# Side-chain replacements in a minibinder for a CopY family regulator

The surface covered by the binder lay on a bacterial CopY family transcriptional regulator. It was mostly helical, with some loops and a little strand, and drew on both ends of the target chain.

Target sequence: MAPPPTLARREREILDILYRRGRATAAEVMEELGSDRSYSTVRAQLRVLEQKGHVRHQVDGTRYVYLPAVPRHAARRSALRHMVETFFDGSREQVVAALLGDAASLSDEELDRIAQLVDKAREEGR

Starting binder, 64 residues: DDDAEEAEADDLFARLSRIETDDPDLRYLADFAMSLYYSREARSEFRLFARLTLILVRRERAAQ

In silico complex, binder last:
Amino acid sequence: MAPPPTLARREREILDILYRRGRATAAEVMEELGSDRSYSTVRAQLRVLEQKGHVRHQVDGTRYVYLPAVPRHAARRSALRHMVETFFDGSREQVVAALLGDAASLSDEELDRIAQLVDKAREEGR
Amino acid sequence: DDDAEEAEADDLFARLSRIETDDPDLRYLADFAMSLYYSREARSEFRLFARLTLILVRRERAAQ
């Protein structure tokens, strides 16, 4: 699979807004972008971002709420750190114990991935 | 193998989508985990995050 094409500057601006807020309507995105972009332009750009696989939407009553399809690596690590601190007392051992206790078995590859994610969160938590 | 991994991912996503919780931290984690599902590059992270989130929800229910 070839890597996705580079995002245009204006598309990147919208995606950055969605990562900061977590989710937003087209009107909220337009408001953050300021007066230089119309509502119809923002909706078209959101549609392009969805076609490119960077954004998805949920229906909220009569309107769409947009959110990033794939969180950035930093957002993923921050969310993992939050989970470990909030629910596992900051203990990587408790995370591993929970996974081992709940799963029938984990492959060596899965164990390696868990170790890598725990190590990355530890390094960045400092 | 690939088919089994996709079936697991789909099952985890479906289970995440059915989570009902009043805990805003768990709600955030469930939504965040589901957002990882849409990227093949993030599938390992999706499965890890989804499993941990579902464990936490089960613990919340058991503690009530």

All structures and outcomes here came from a structure prediction model, and none was measured in a laboratory. The starting binder had no reliably predicted position on the target. Each step made one or two replacements in the incumbent, the best binder up to that point, and was judged against it.

## 1. Positions 41 and 44

Tryptophan in place of Glu41, in a loop, and glutamate in place of Ser44, in helix 3, left predicted affinity about the same. Neither version settled on the target, and the starting design remained the incumbent.

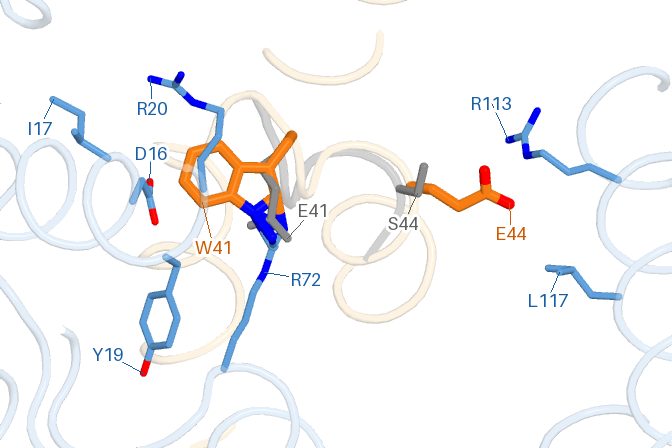
Trp41 and Glu44 with target Tyr19, Arg20 and Arg113; old side chains are gray, new ones orange and target residues blue. The close-ups each come from a single predicted structure, whose polar contacts are dashed; the discussion ignores those that don't recur across predictions.

## 2. Positions 47 and 52

Tryptophan in place of Arg47 and tyrosine in place of Leu52 were expected to reduce affinity. Both put aromatic rings on helix 3, but without a dependable pose the loss could not be traced to contacts. The pair was dropped.

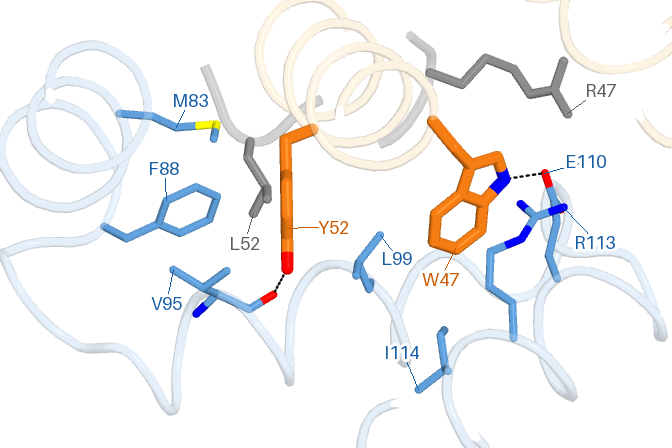
Trp47 and Tyr52 with target Met83, Phe88, Leu99 and Arg113.

## 3. Positions 23 and 32

With leucine in place of Asp23 and aspartate in place of Phe32, the design was less likely to bind, by the model. A loop lost a charge and helix 2 traded a ring for one. Placement stayed uncertain, and neither replacement was kept.

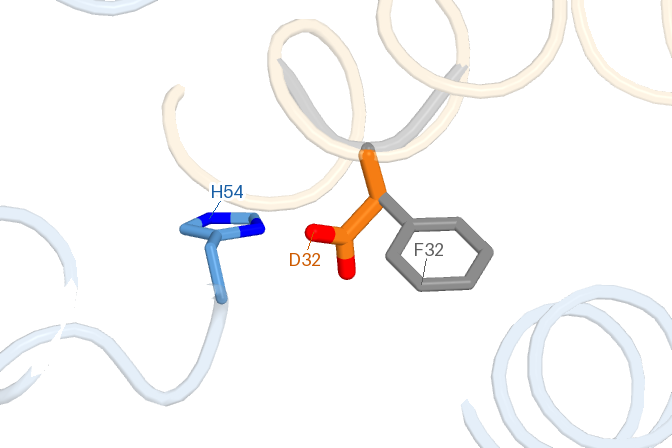
Aspartate in place of Phe32, with target His54.

## 4. Positions 31 and 56

Asparagine in place of Asp31, in helix 2, and methionine in place of Leu56, in helix 3, lowered the expected affinity. Both were mild changes, and no trustworthy contacts were available to explain the result. The incumbent stood.

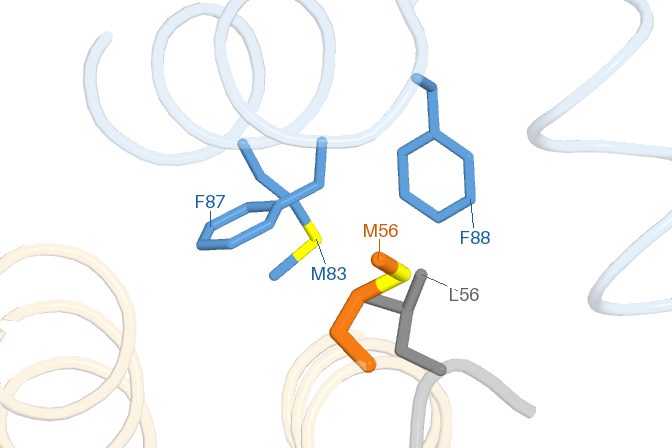
Methionine in place of Leu56, with target Met83, Phe87 and Phe88.

## 5. Position 52

Phenylalanine in place of Leu52 made binding less likely, by the model. The pose was still unresolved, but this single replacement suggested that a ring suited the position less well than leucine, which stayed.

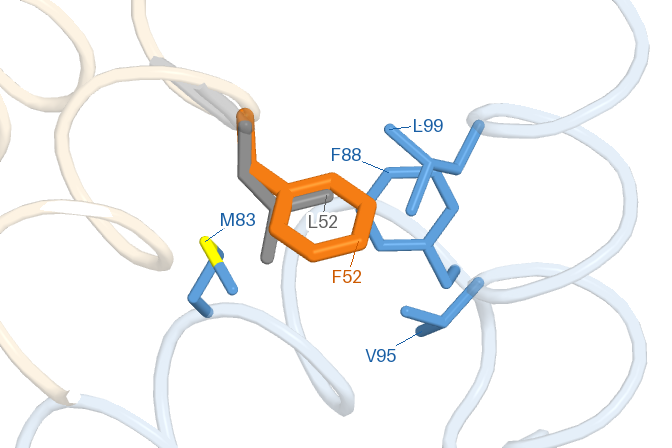
Phenylalanine in place of Leu52, with target Met83, Phe88, Val95 and Leu99.

## 6. Positions 31 and 44

Tyrosine in place of Asp31 and arginine in place of Ser44 were expected to enhance affinity. A defined pose emerged, and the variant became the incumbent. Tyr31 lay against target Leu7, Arg12, Leu15 and Tyr19, hydrogen-bonded to Asp16, and made a backbone hydrogen bond with Tyr19. Arg44 sat near the target's Arg113, a normally unfavorable pairing. Tyrosine's broad ring and polar tip plausibly suited its mixed patch, although neither replacement was tested alone.

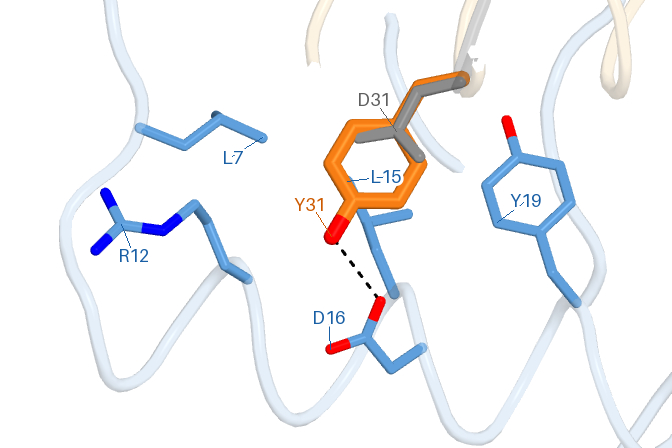
Tyrosine in place of Asp31, with target Leu7, Arg12, Leu15, Asp16 and Tyr19.

## 7. Position 59

Methionine in place of Arg59 was expected to reduce affinity sharply. The arginine, in helix 3, had only grazed target Phe88 and Ala98, yet the variant had no dependable pose. Such faint contacts did not explain the loss. Arg59 was retained.

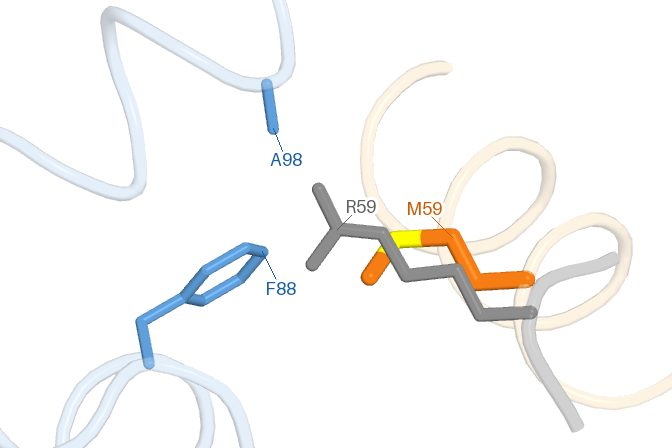
Methionine in place of Arg59, with target Phe88 and Ala98.

## 8. Positions 5 and 49

Given aspartate in place of Glu5 and lysine in place of Phe49, the design was far less likely to bind, by the model, and was discarded. Glu5, in helix 1, had made no lasting contact, whereas Phe49, in helix 3, had rested on target Ala79, Leu80 and Met83. A charge on that nonpolar patch was the likelier reason the pose dissolved, though this was not isolated.

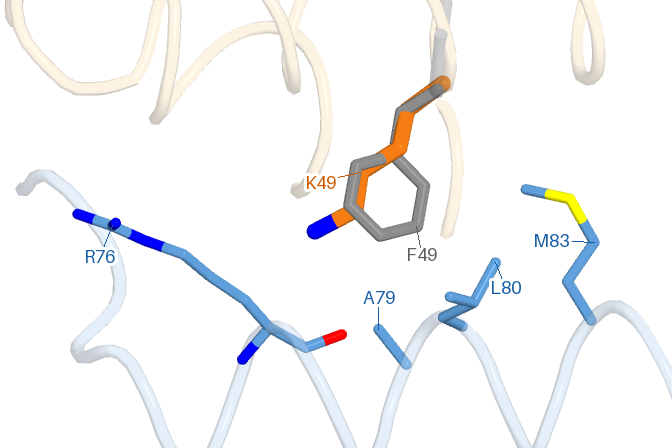
Lysine in place of Phe49, with target Arg76, Ala79, Leu80 and Met83.

## 9. Positions 35 and 38

Tyrosine in place of Ser35 and leucine in place of Tyr38 caused a large fall in expected affinity. In helix 2, Ser35 had touched target Pro71, and Tyr38 had covered Tyr19, Gly22 and Pro68. Crowding at the first site or lost ring packing at the second could have unsettled the pose. Both original residues stayed.

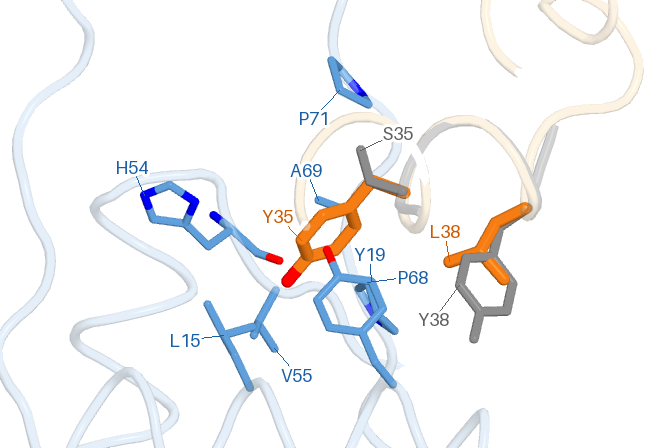
Tyr35 and Leu38 with target Tyr19, Pro68 and Pro71.

## 10. Position 9

Aspartate in place of Ala9 made the design more likely to bind, by the model, and it became the incumbent. Neither residue at this helix 1 position touched the target consistently, so contacts did not account for the gain.

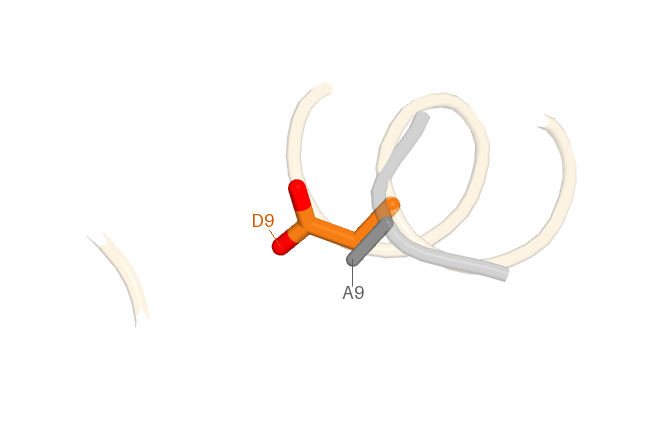
Aspartate in place of Ala9, with no target residue near enough to be drawn.

## 11. Positions 27 and 48

Lysine in place of Arg27 and isoleucine in place of Leu48 were expected to reduce affinity greatly, and were rejected. Arg27, in helix 2, had leaned on target Arg12 despite their shared charge. Leu48, in helix 3, had nestled against target Leu80, Ile114 and Leu117. Both replacements preserved the chemistry, so the loss of a defined pose hinted that shape mattered at one site or both.

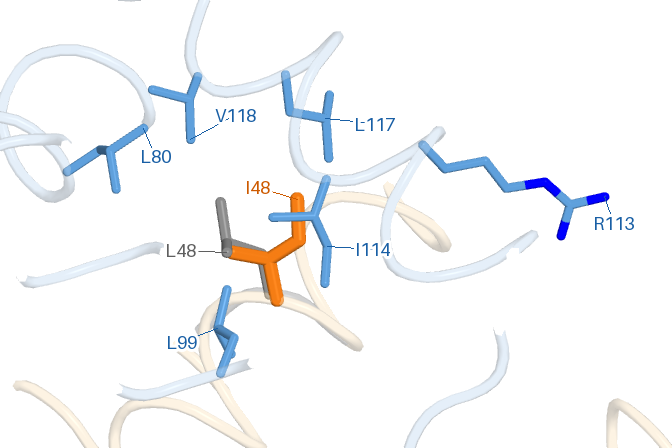
Isoleucine in place of Leu48, with target Leu80, Ile114 and Leu117.

## 12. Positions 38 and 52

Proline in place of Tyr38 and lysine in place of Leu52 left the design much less likely to bind, by the model. Tyr38 had packed against target Tyr19 and Pro68 and hydrogen-bonded to the Tyr19 backbone. Leu52 had sat among target Met83, Phe88, Val95 and Leu99. Proline disrupts helices and lysine is costly to bury, so either could have cost the variant its pose. Neither was kept.

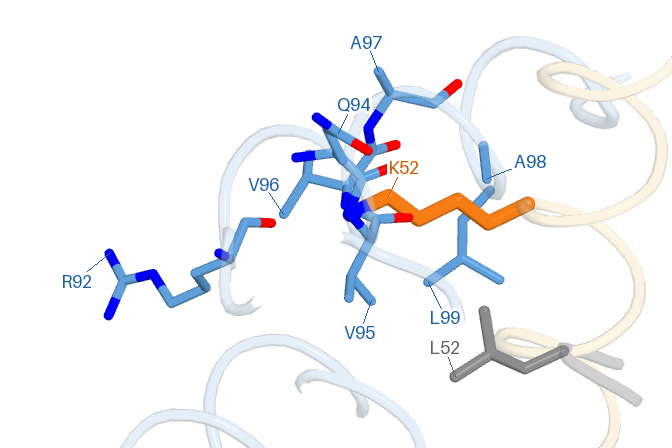
Lysine in place of Leu52, with target Val95, Ala98 and Leu99.

## 13. Position 26

Glutamate in place of Leu26 was expected to reduce affinity steeply. The leucine, in helix 2, had lain against target Phe87, and the variant could not be placed reliably. A carboxylate was probably a poor partner for that nonpolar ring. Leu26 remained.

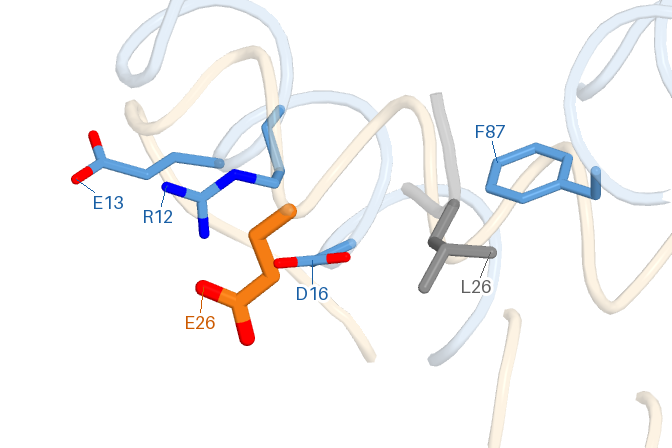
Glutamate in place of Leu26, with target Arg12, Glu13, Asp16 and Phe87.

## 14. Positions 5 and 8

Alanine in place of Glu5 and aspartate in place of Glu8 made little difference to predicted affinity. These helix 1 glutamates had been near target Glu109 and Glu110, respectively, and their successors made no persistent contact. Any relief of repulsion was apparently small, or offset as binder Arg27 stopped packing against target Arg12. The incumbent was unchanged.

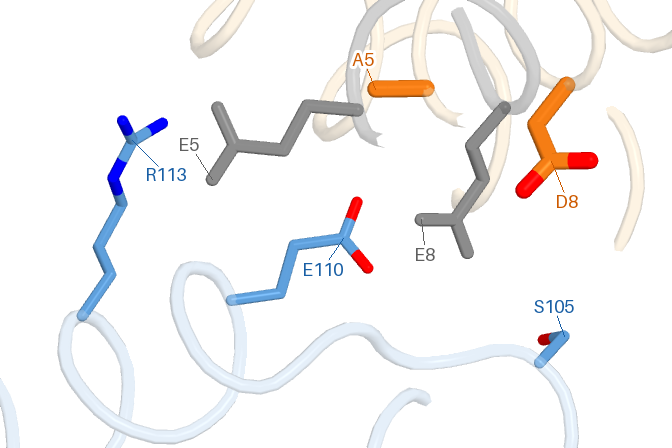
Ala5 and Asp8 with target Ser105, Glu110 and Arg113.

## 15. Position 34

With arginine in place of Met34, the design was about as likely to bind as before, by the model. The helix 2 arginine kept methionine's contact with target Tyr19 and added a salt bridge to Asp16. Elsewhere, binder Arg51 lost its contact with target Leu106, and binder Arg44 was no longer close to target Arg113. The bridge brought no evident net gain, and the replacement was not adopted here.

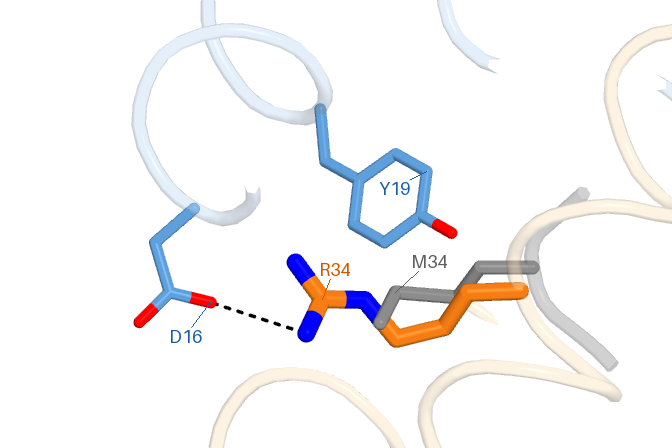
Arginine in place of Met34, with target Asp16 and Tyr19.

## 16. Positions 41 and 59

Alanine in place of Glu41 and leucine in place of Arg59 were expected to reduce affinity by a wide margin, and were set aside. Glu41 had formed a hydrogen bond with target His73 and a salt bridge with Arg76, while Arg59 had brushed Phe88 and Ala98. Neither new residue held a contact. The missing polar bonds offered one explanation, but replacing Arg59 alone had already been costly in step 7.

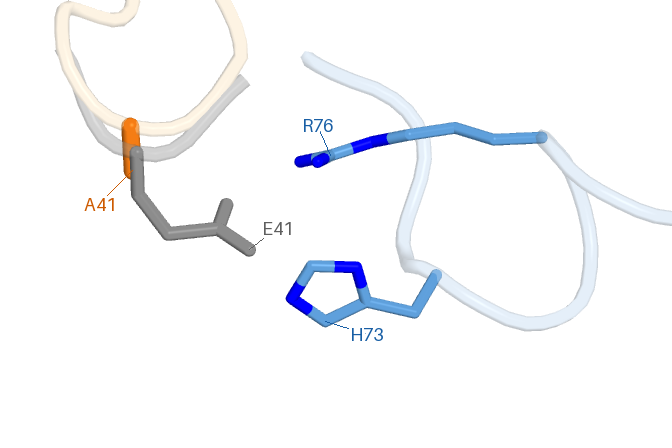
Alanine in place of Glu41, with target His73 and Arg76.

## 17. Position 48

Glutamine in place of Leu48 made binding less likely, by the model. It did not sustain leucine's packing against target Leu80, Ile114 and Leu117, presumably because an amide suited that greasy patch poorly. Binder Glu41 also lost its bonds to target His73 and Arg76. Leucine was kept.

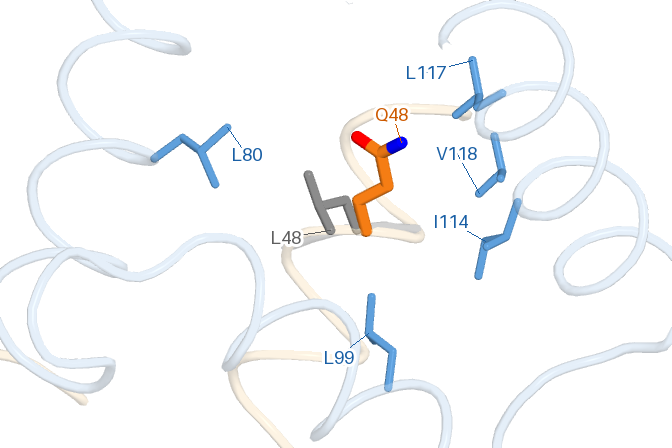
Glutamine in place of Leu48, with target Leu80, Ile114 and Leu117.

## 18. Position 52

Phenylalanine in place of Leu52, now in the current incumbent, was expected to reduce affinity severely. Leucine had fitted among target Met83, Phe88, Val95 and Leu99, whereas the variant had no settled pose and was dropped. Taken with the tyrosine and lysine variants, this suggested a pocket that required a compact nonpolar side chain.

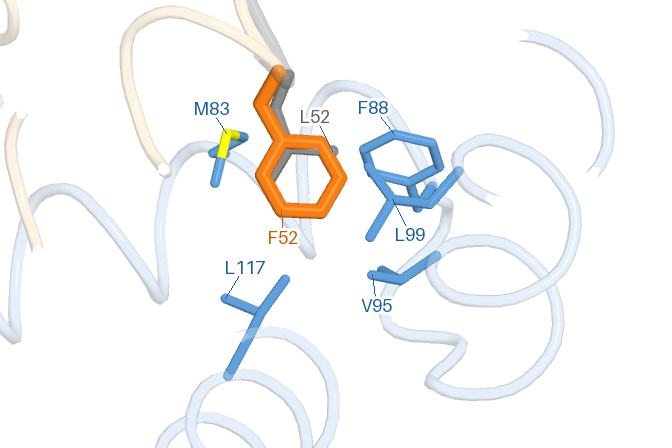
Phenylalanine in place of Leu52, with target Met83, Phe88, Val95 and Leu99.

## 19. Positions 28 and 34

Glutamate in place of Tyr28 and arginine in place of Met34 were expected to enhance affinity, and both were carried forward. In helix 2, Tyr28 had touched target Pro5 and His54; Glu28 instead lay along Thr6 and Leu7 and hydrogen-bonded to the Leu7 backbone. Arg34 again met target Tyr19 and bridged to Asp16, while binder Tyr31 lost its backbone hydrogen bond with Tyr19. Since Arg34 alone had been neutral, the gain pointed to Glu28, at least alongside Arg34, perhaps through its hold on the target backbone.

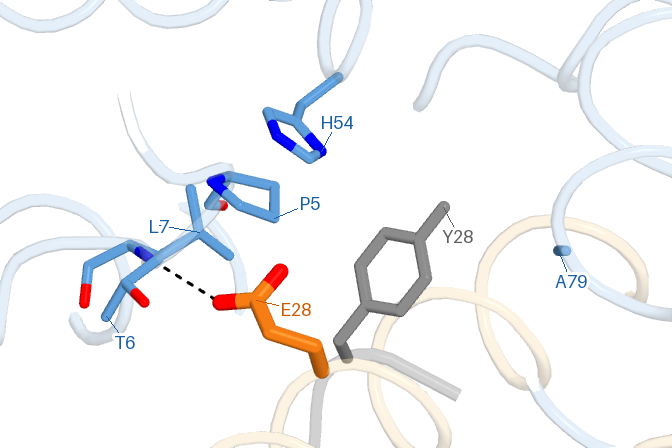
Glutamate in place of Tyr28, with target Pro5, Thr6, Leu7 and His54.

## The resulting design

The step 19 variant was the best overall. It differed from the start at Asp9, Glu28, Tyr31, Arg34 and Arg44, had a confidently modelled interface, and was far more likely to bind, by the model.

Final binder: DDDAEEAEDDDLFARLSRIETDDPDLRELAYFARSLYYSREARREFRLFARLTLILVRRERAAQ

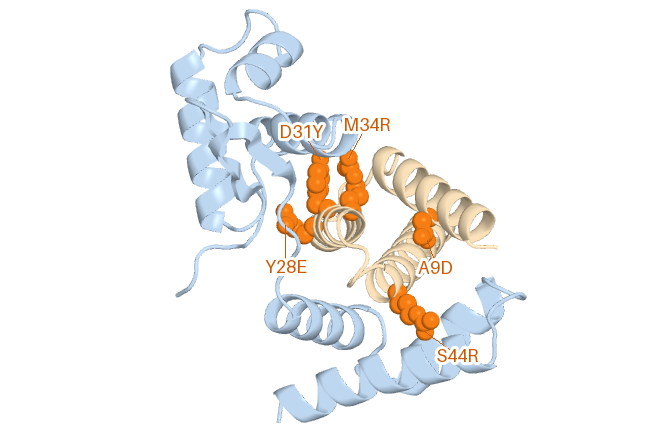
The final complex, with the target pale blue, the binder pale orange and side chains that differ from the start as orange spheres.

## What the predictions favored

Binder helices 2 and 3 carried most of the interface. On the target's nonpolar surface, the predictions favored leucine at binder position 26 against Phe87, leucine at 48 against Leu80 and Ile114, and leucine at 52 among Met83, Phe88, Val95 and Leu99. Phenylalanine at 49, over target Ala79, Leu80 and Met83, belonged to the same group, though it was only replaced as part of a pair.

Near the target's N-terminus, the favored design placed tyrosines at 31 and 38 to combine packing with hydrogen bonds, and glutamate at 28 to reach the backbone of target Leu7. Salt bridges linked binder Arg34 to target Asp16, Glu41 and Glu45 to Arg76, and Arg58 to Asp102, although adding the first of these alone gave no predicted gain. Asp9 and Arg59 were preferred for reasons the contacts did not reveal.

The predictions argued against polar or charged side chains at 26, 48 and probably 49, against rings or lysine at 52, and against nonpolar replacements for Arg59. With less certainty, because the replacements came in pairs, they also disfavored bulk at 35 and the loss of Tyr38 or Glu41.